Nanobody substitutions against Euplotes crassus ferroxidase

The target was ferroxidase from Euplotes crassus, possibly a single domain of it.

Target sequence: MLANKRLLLKTLSARSAFFFCSIPSDKDLPMSKYHEISDHFLESLCEQFEAIDQSEIDDVILSQGVLRIDLADEKSTYIINKQSPNKQIWLSSPMSGPYRFDLDLESNKWVGKGEDCILDLLSKELSEWTGEEVQFVYENDLL

Starting nanobody, numbered sequentially: EVQLVESGGGLVQAGGSLRLSCVASGIIIADDMLAWYRQPPGNERDWVATIDLDVTNYADSVKGRFTVSRDNAKNTLYLQMNSLEPEDTATYYCWDLPHEIWGQGTLVTVSS

This is the structural model for those sequences.
Amino acid sequence: MLANKRLLLKTLSARSAFFFCSIPSDKDLPMSKYHEISDHFLESLCEQFEAIDQSEIDDVILSQGVLRIDLADEKSTYIINKQSPNKQIWLSSPMSGPYRFDLDLESNKWVGKGEDCILDLLSKELSEWTGEEVQFVYENDLL
Amino acid sequence: EVQLVESGGGLVQAGGSLRLSCVASGIIIADDMLAWYRQPPGNERDWVATIDLDVTNYADSVKGRFTVSRDNAKNTLYLQMNSLEPEDTATYYCWDLPHEIWGQGTLVTVSS
């Protein structure tokens, strides 16, 4: 089966699984499921940002699929939003620029074309910003 | 044919200003997340600025000197570059995130 069309896709490990994430799935994610998962993700992420000390974060606003986070000392703003036509989440980082993430159906994580998922990127950047360890988590890991 | 075309580059003295344009054809870039990148001679392409919705973000090296904007009616992205420094010498590229399209680049040379 795999040999018929995508032989190189079975190589290995977590990195191999990540490579498979950038290849079209055999099953399309239904749009209603995309909305359910992405809305829940943004709501969870909104709550996690709200838990960060207000001396570090000026404002956190989630409206109509757009999560906006204003940092305290600068006019630096994170925008994290749904992009429904592509079933993606997009990120505009004031520290490192633009990204787009796809839902990996095997891990239920939002992953980019590199090895990083969105929460690892945000955890790293917010830890640098605050000077303390900040760890964003997927709600599925808590259940 | 789908393409992004940058223009407005050139030679300028340190402290001077330039305005770059990026015109899209074959696609509509209104409301897209758009970015400017630059590639200094012999170096990798570096992020410069992003515009998404009503939010603009800038790399630290250009913050306060560069302004990104767009004119959706003209299907055009702009970069206003003020107080230019020799370290700003690079080929500047526009990038349209949703379509993953780069322009051909426009060269900016800042002489001391």

All structures and binding effects here are model predictions, and experiments might show something different.

Round 1 made Asp54Lys/Asn57Tyr in the binder's CDR2. Asp54 had formed a salt bridge with target Arg68, while Asn57 hydrogen-bonded to target Ser92 and the Thr77 backbone and lay against Pro94. Against the starting design, predicted binding was far weaker, and the starting design remained the incumbent. No reliable pose emerged. Charge repulsion from Arg68 or crowding by the tyrosine could have been responsible.

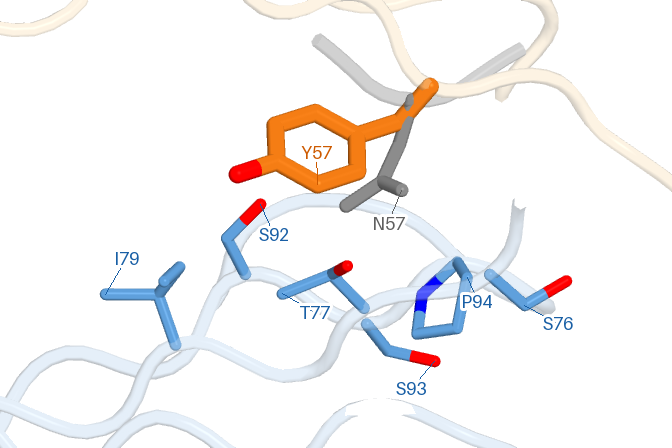
Asn57Tyr with target Thr77, Ser92 and Pro94, showing the old side chain in gray, the new one in orange and target residues in blue. These views use one predicted model apiece and draw its polar contacts as dashes; some don't hold up in repeat predictions, and the text doesn't count them.

Round 2 made Asp52Ser in CDR2, where the aspartate had only grazed target Ile79, Asn81 and Ser92. Introducing it raised predicted binding, and the variant became the incumbent. Serine brushed Ile79 and Ser92 without adding contacts, so the benefit may have come from removing an unpaired charge beside a hydrophobic residue.

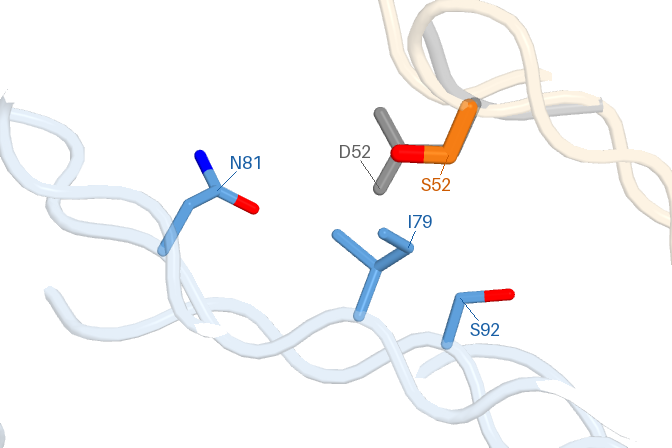
Asp52Ser with target Ile79, Asn81 and Ser92.

Round 3 made Pro98Asp in CDR3. The binder's proline had rested on target Trp90, with a backbone hydrogen bond to Arg100. The variant was predicted to bind less strongly and was dropped. Aspartate still touched Trp90, but the hydrogen bond was gone, and a carboxylate was presumably a poor partner for the aromatic ring.

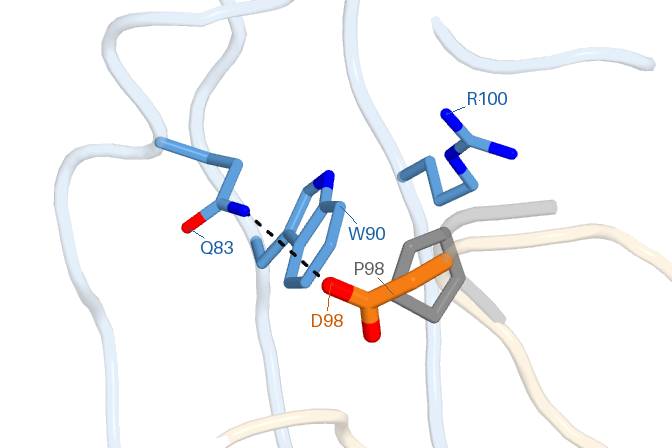
Binder Pro98Asp with target Gln83, Trp90 and Arg100.

Round 4 made Ser52Lys, replacing a residue in light contact with target Ile79 and Ser92. With lysine, the computed affinity fell, so serine stayed. Lysine only skimmed Ile79, although binder Leu97 gained contact with target Pro98. Like the original aspartate, it may have brought a charge to a site with nothing to balance it.

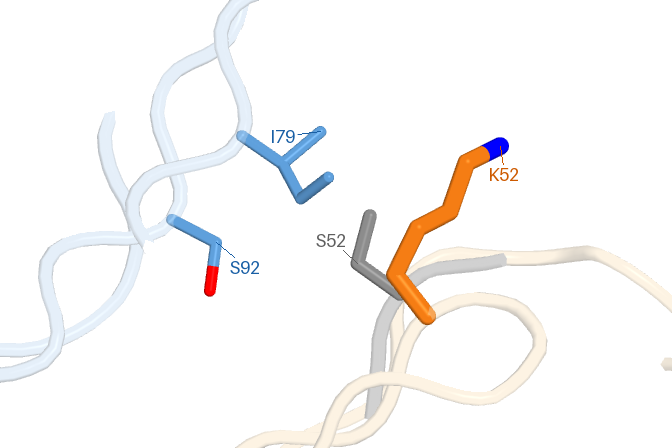
Ser52Lys with target Ile79 and Ser92.

Round 5 made Leu97Gln in CDR3. Leucine had packed against target Trp90 and Arg100 and formed a backbone hydrogen bond to the latter. Compared with the incumbent, predicted binding was much weaker, and leucine was kept. Glutamine preserved those contacts and even added a hydrogen bond to the backbone of target Tyr99. That bond apparently could not repay the cost of taking a polar amide out of water and placing it on a largely nonpolar patch.

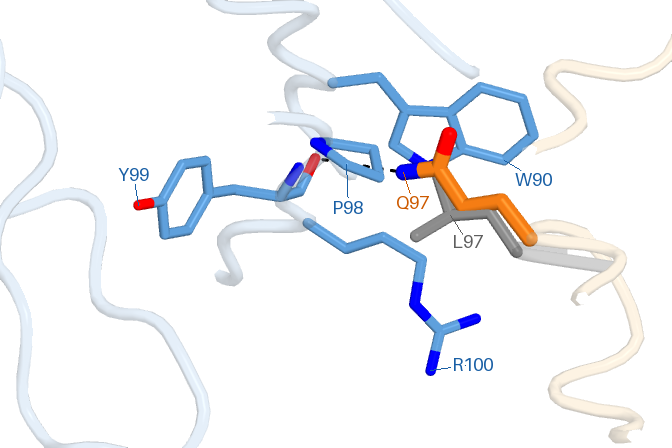
Leu97Gln with target Trp90, Pro98, Tyr99 and Arg100.

Round 6 made Asn57Ala, removing the amide that bonded to target Thr77 and Ser92 beside Pro94. This sharply lowered predicted binding and was rejected. The pose shifted, leaving alanine against target Thr77 and Ile79. Binder Thr50 and Ser52 found hydrogen bonds to target Ser92 and Asn81, respectively, but the Asp54 salt bridge and some packing by binder Trp47 and Val55 were lost. Asn57 therefore seemed to hold CDR2 in register.

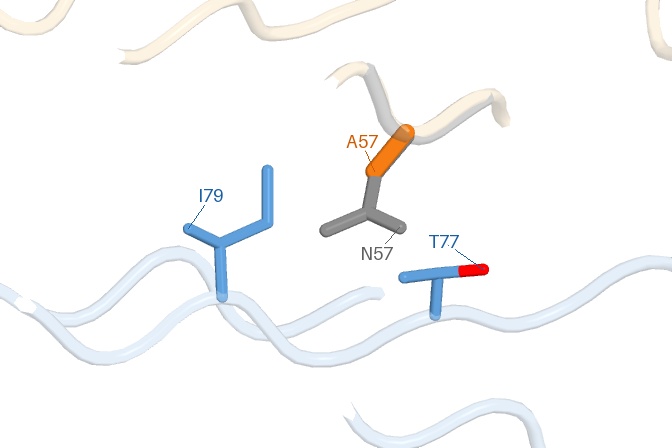
Asn57Ala with target Thr77 and Ile79, with the old binder laid onto the new pose.

Round 7 made Leu97Phe at the position lying against target Trp90 and Arg100. The variant was expected to bind about as strongly, and the incumbent stood. Phenylalanine kept leucine's contacts and also reached target Pro98 and Tyr99, while binder Met33 lost touch with target Leu91. The patch appeared to tolerate a larger hydrophobic group without rewarding the extra bulk.

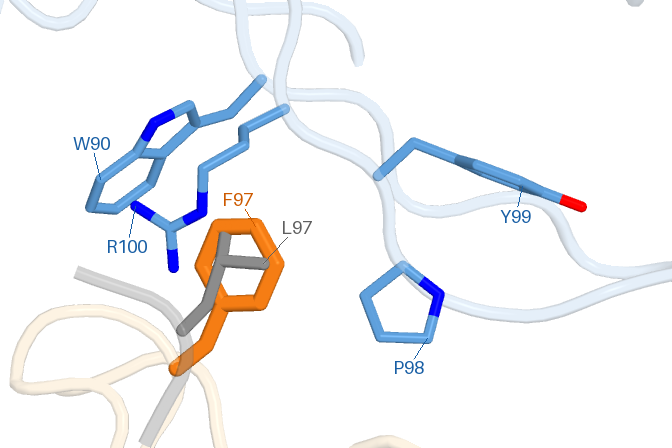
Leu97Phe with target Trp90, Pro98, Tyr99 and Arg100.

Round 8 made Thr50Arg in CDR2, where threonine had made only glancing contact with target Ser92, Gly97 and Pro98. With arginine, the modelled affinity fell steeply, and threonine was retained. The complex could not be placed with confidence. A long, charged side chain probably had no room so close to the target's strands.

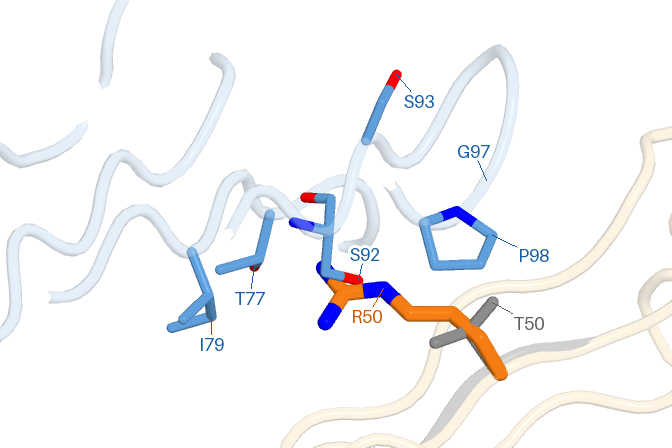
Thr50Arg with target Ser92, Gly97 and Pro98, with the variant laid onto the earlier design's pose.

Round 9 made Ala35Tyr in CDR1, at a residue just within reach of target Pro98. Relative to the incumbent, the prediction was for far weaker binding, so alanine stayed. Again there was no dependable pose. The ring may have collided with the target or with neighbouring binder residues, since a faint contact need not mean there is space to fill.

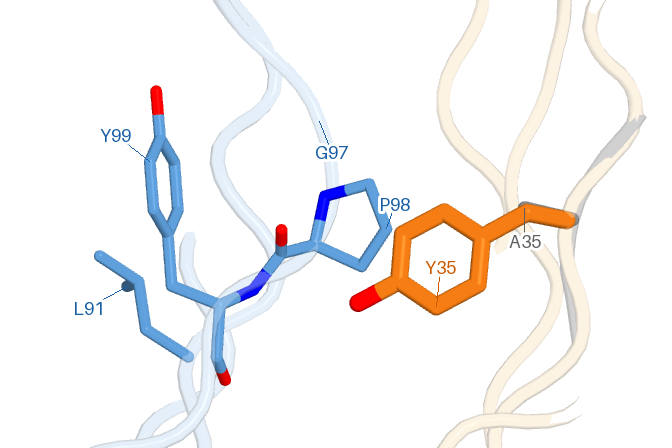
Ala35Tyr with target Leu91, Gly97, Pro98 and Tyr99, with the variant laid onto the earlier design's pose.

Round 10 made Thr56Asn/Leu97Gln. Thr56 in CDR2 had no persistent target contact, whereas Leu97 sat against target Trp90 and Arg100. Introducing the pair greatly reduced predicted binding, and neither was kept. Asn56 also stayed clear of the target. Gln97 retained the packing and bonded to the target's Tyr99 backbone, but its own backbone bond to Arg100 disappeared, as did binder Met33's contact with target Leu91. Given round 5, glutamine alone could account for the drop.

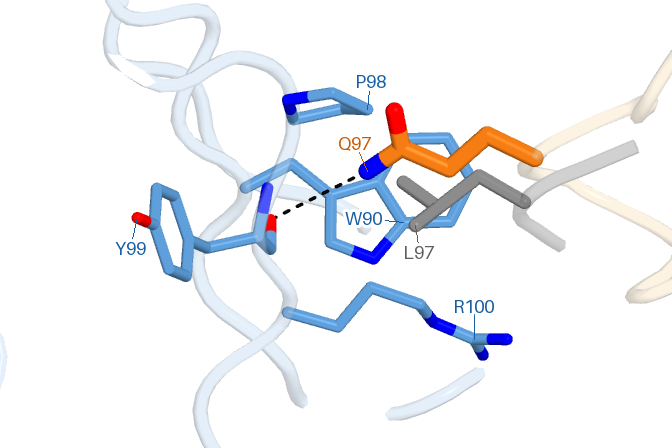
Leu97Gln with target Trp90, Pro98, Tyr99 and Arg100.

Round 11 made Leu97Phe/Pro98Ile, changing adjacent CDR3 residues that both touched target Trp90 and bonded through their backbones to Arg100. The variant was predicted to bind less strongly and was set aside. Phe97 added contact with target Pro98, Ile98 kept Trp90 but lost its hydrogen bond, and binder Met33 left target Leu91. Because phenylalanine alone had been neutral, isoleucine was the likelier cause, perhaps because its branched shape suited the loop poorly.

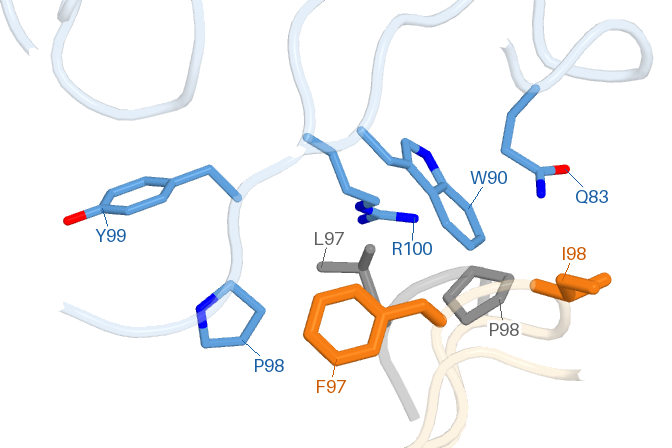
Binder Leu97Phe/Pro98Ile with target Gln83, Trp90, Pro98, Tyr99 and Arg100.

Round 12 made Asn57His/Leu97Arg, replacing both the hydrogen-bonding partner of target Thr77 and Ser92 and the leucine on target Trp90 and Arg100. With these, the expected affinity fell a long way, and the incumbent was unchanged. No trustworthy pose was found. Histidine may not have matched asparagine's bonding geometry, and arginine may have been repelled by Arg100, but the effects could not be separated.

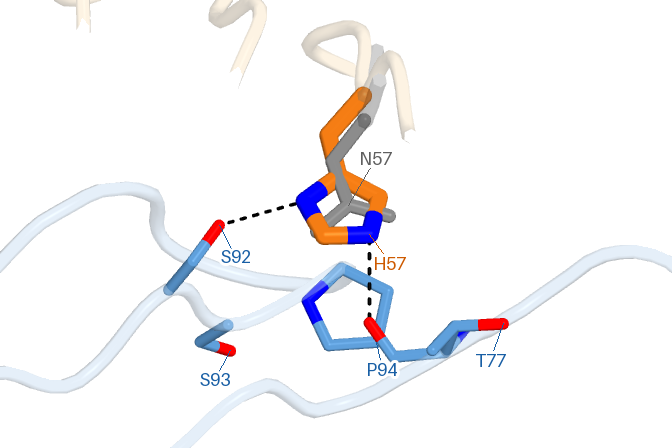
Asn57His with target Thr77, Ser92, Ser93 and Pro94.

Round 13 made Pro98Trp, at the binder proline that touched target Trp90 and bonded to Arg100. Set against the incumbent, predicted binding was stronger, and this variant took its place. Tryptophan kept both interactions and extended to target Gln83, Pro85 and Asn86. Its broad ring probably helped by covering surface that proline, aspartate and isoleucine had not reached. The improvement came despite loss of the salt bridge between binder Asp54 and target Arg68.

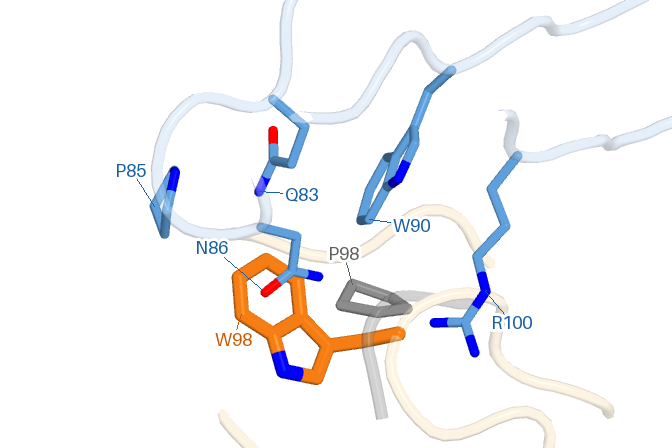
Binder Pro98Trp with target Gln83, Pro85, Asn86, Trp90 and Arg100.

Round 14 made Leu97Gln in the new incumbent, where leucine contacted target Trp90, Tyr99 and Arg100. The substitution lowered predicted binding substantially and was discarded. Glutamine held on to Arg100 and bonded to the Tyr99 backbone but no longer packed against Trp90. Binder Met33 and Trp95 lost contacts and Trp98 lost its backbone bond, although the Asp54 salt bridge returned. A polar residue here seemed to loosen the surrounding hydrophobic cluster.

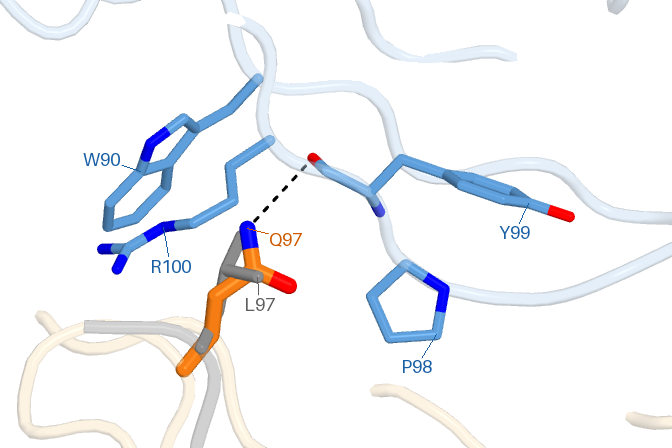
Leu97Gln with target Trp90, Pro98, Tyr99 and Arg100.

Round 15 made Asn57Ser, shortening the side chain that linked target Thr77 and Ser92. The variant was expected to bind less strongly, so asparagine remained. Serine still touched target Pro94 but made neither hydrogen bond. Polarity alone was apparently insufficient without the amide's reach.

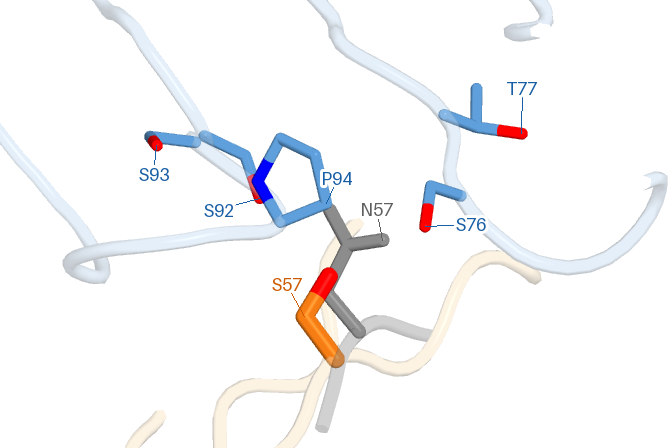
Asn57Ser with target Thr77, Ser92 and Pro94.

Round 16 made Thr56Asn alone, at a position with no lasting target contact. The computed affinity stayed about where it was, and the substitution was not carried forward. Asparagine likewise made no steady contact, which supported blaming glutamine in round 10. Binder Asp54 regained its salt bridge with target Arg68, to no evident benefit.

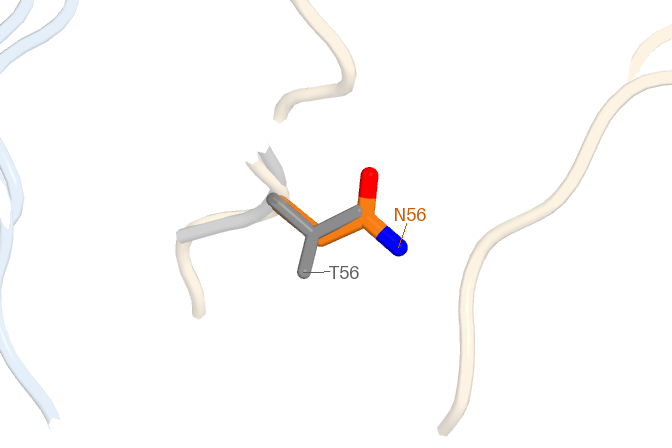
Thr56Asn, with no target residue close enough to be drawn.

Round 17 made Ser52Tyr/Leu97Met. Ser52 had only brushed target Ser92, while Leu97 packed against target Trp90, Tyr99 and Arg100. Compared with the incumbent, predicted binding was stronger, and both substitutions were adopted. Tyr52 lay against target Ile79, Asn81 and Trp90 and hydrogen-bonded to Asn81 and Gln83. Met97 kept leucine's interactions and added target Pro98, while binder Trp98 lost its backbone bond to Arg100. An uncharged ring with a hydroxyl plausibly suited the mixed surface at 52, and flexible methionine the nonpolar patch at 97, but neither was tested alone.

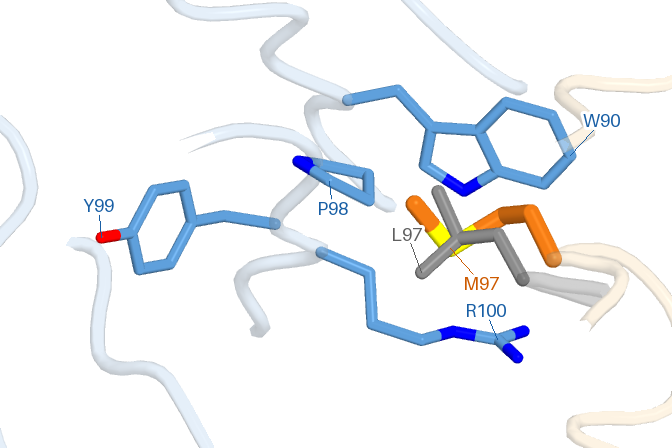
Leu97Met with target Trp90, Pro98, Tyr99 and Arg100.

That variant was the best overall, differing from the start by Asp52Tyr/Leu97Met/Pro98Trp. It had a confidently modelled interface and was predicted to bind far more strongly than the starting design.

Final sequence: EVQLVESGGGLVQAGGSLRLSCVASGIIIADDMLAWYRQPPGNERDWVATIYLDVTNYADSVKGRFTVSRDNAKNTLYLQMNSLEPEDTATYYCWDMWHEIWGQGTLVTVSS

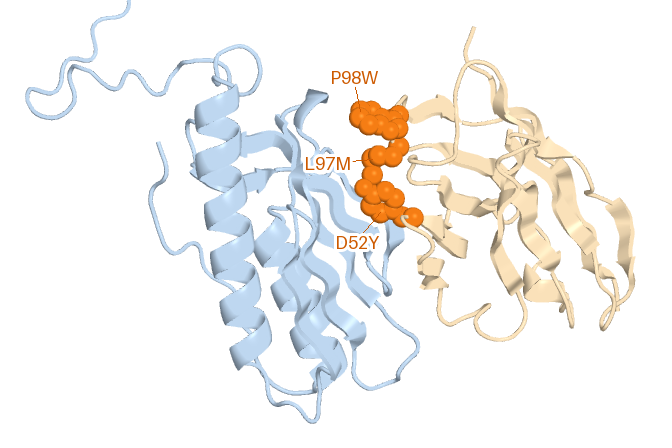
The whole final complex, with the target in pale blue, the binder in pale orange and side chains that differ from the start as orange spheres.

The predictions favored hydrophobic coverage of target Trp90 and Pro98. That meant a nonpolar residue at binder position 97, such as leucine, methionine or phenylalanine, and tryptophan at 98 reaching toward target Gln83 and Pro85. Binder Met33, Tyr37, Trp47 and Trp95 also packed around target Pro98, and binder Glu100 paired with target Arg100 and Lys113, although these positions were never varied.

In CDR2, the predictions favored Asn57 for its hydrogen bonds to target Thr77 and Ser92, and an uncharged residue at 52, with tyrosine in the best design. Position 56 tolerated asparagine, and the salt bridge to target Arg68 appeared dispensable. They disfavored glutamine at binder position 97, aspartate and probably isoleucine at 98, charge at 52, any tested replacement of Asn57, and large side chains in place of Ala35 or Thr50.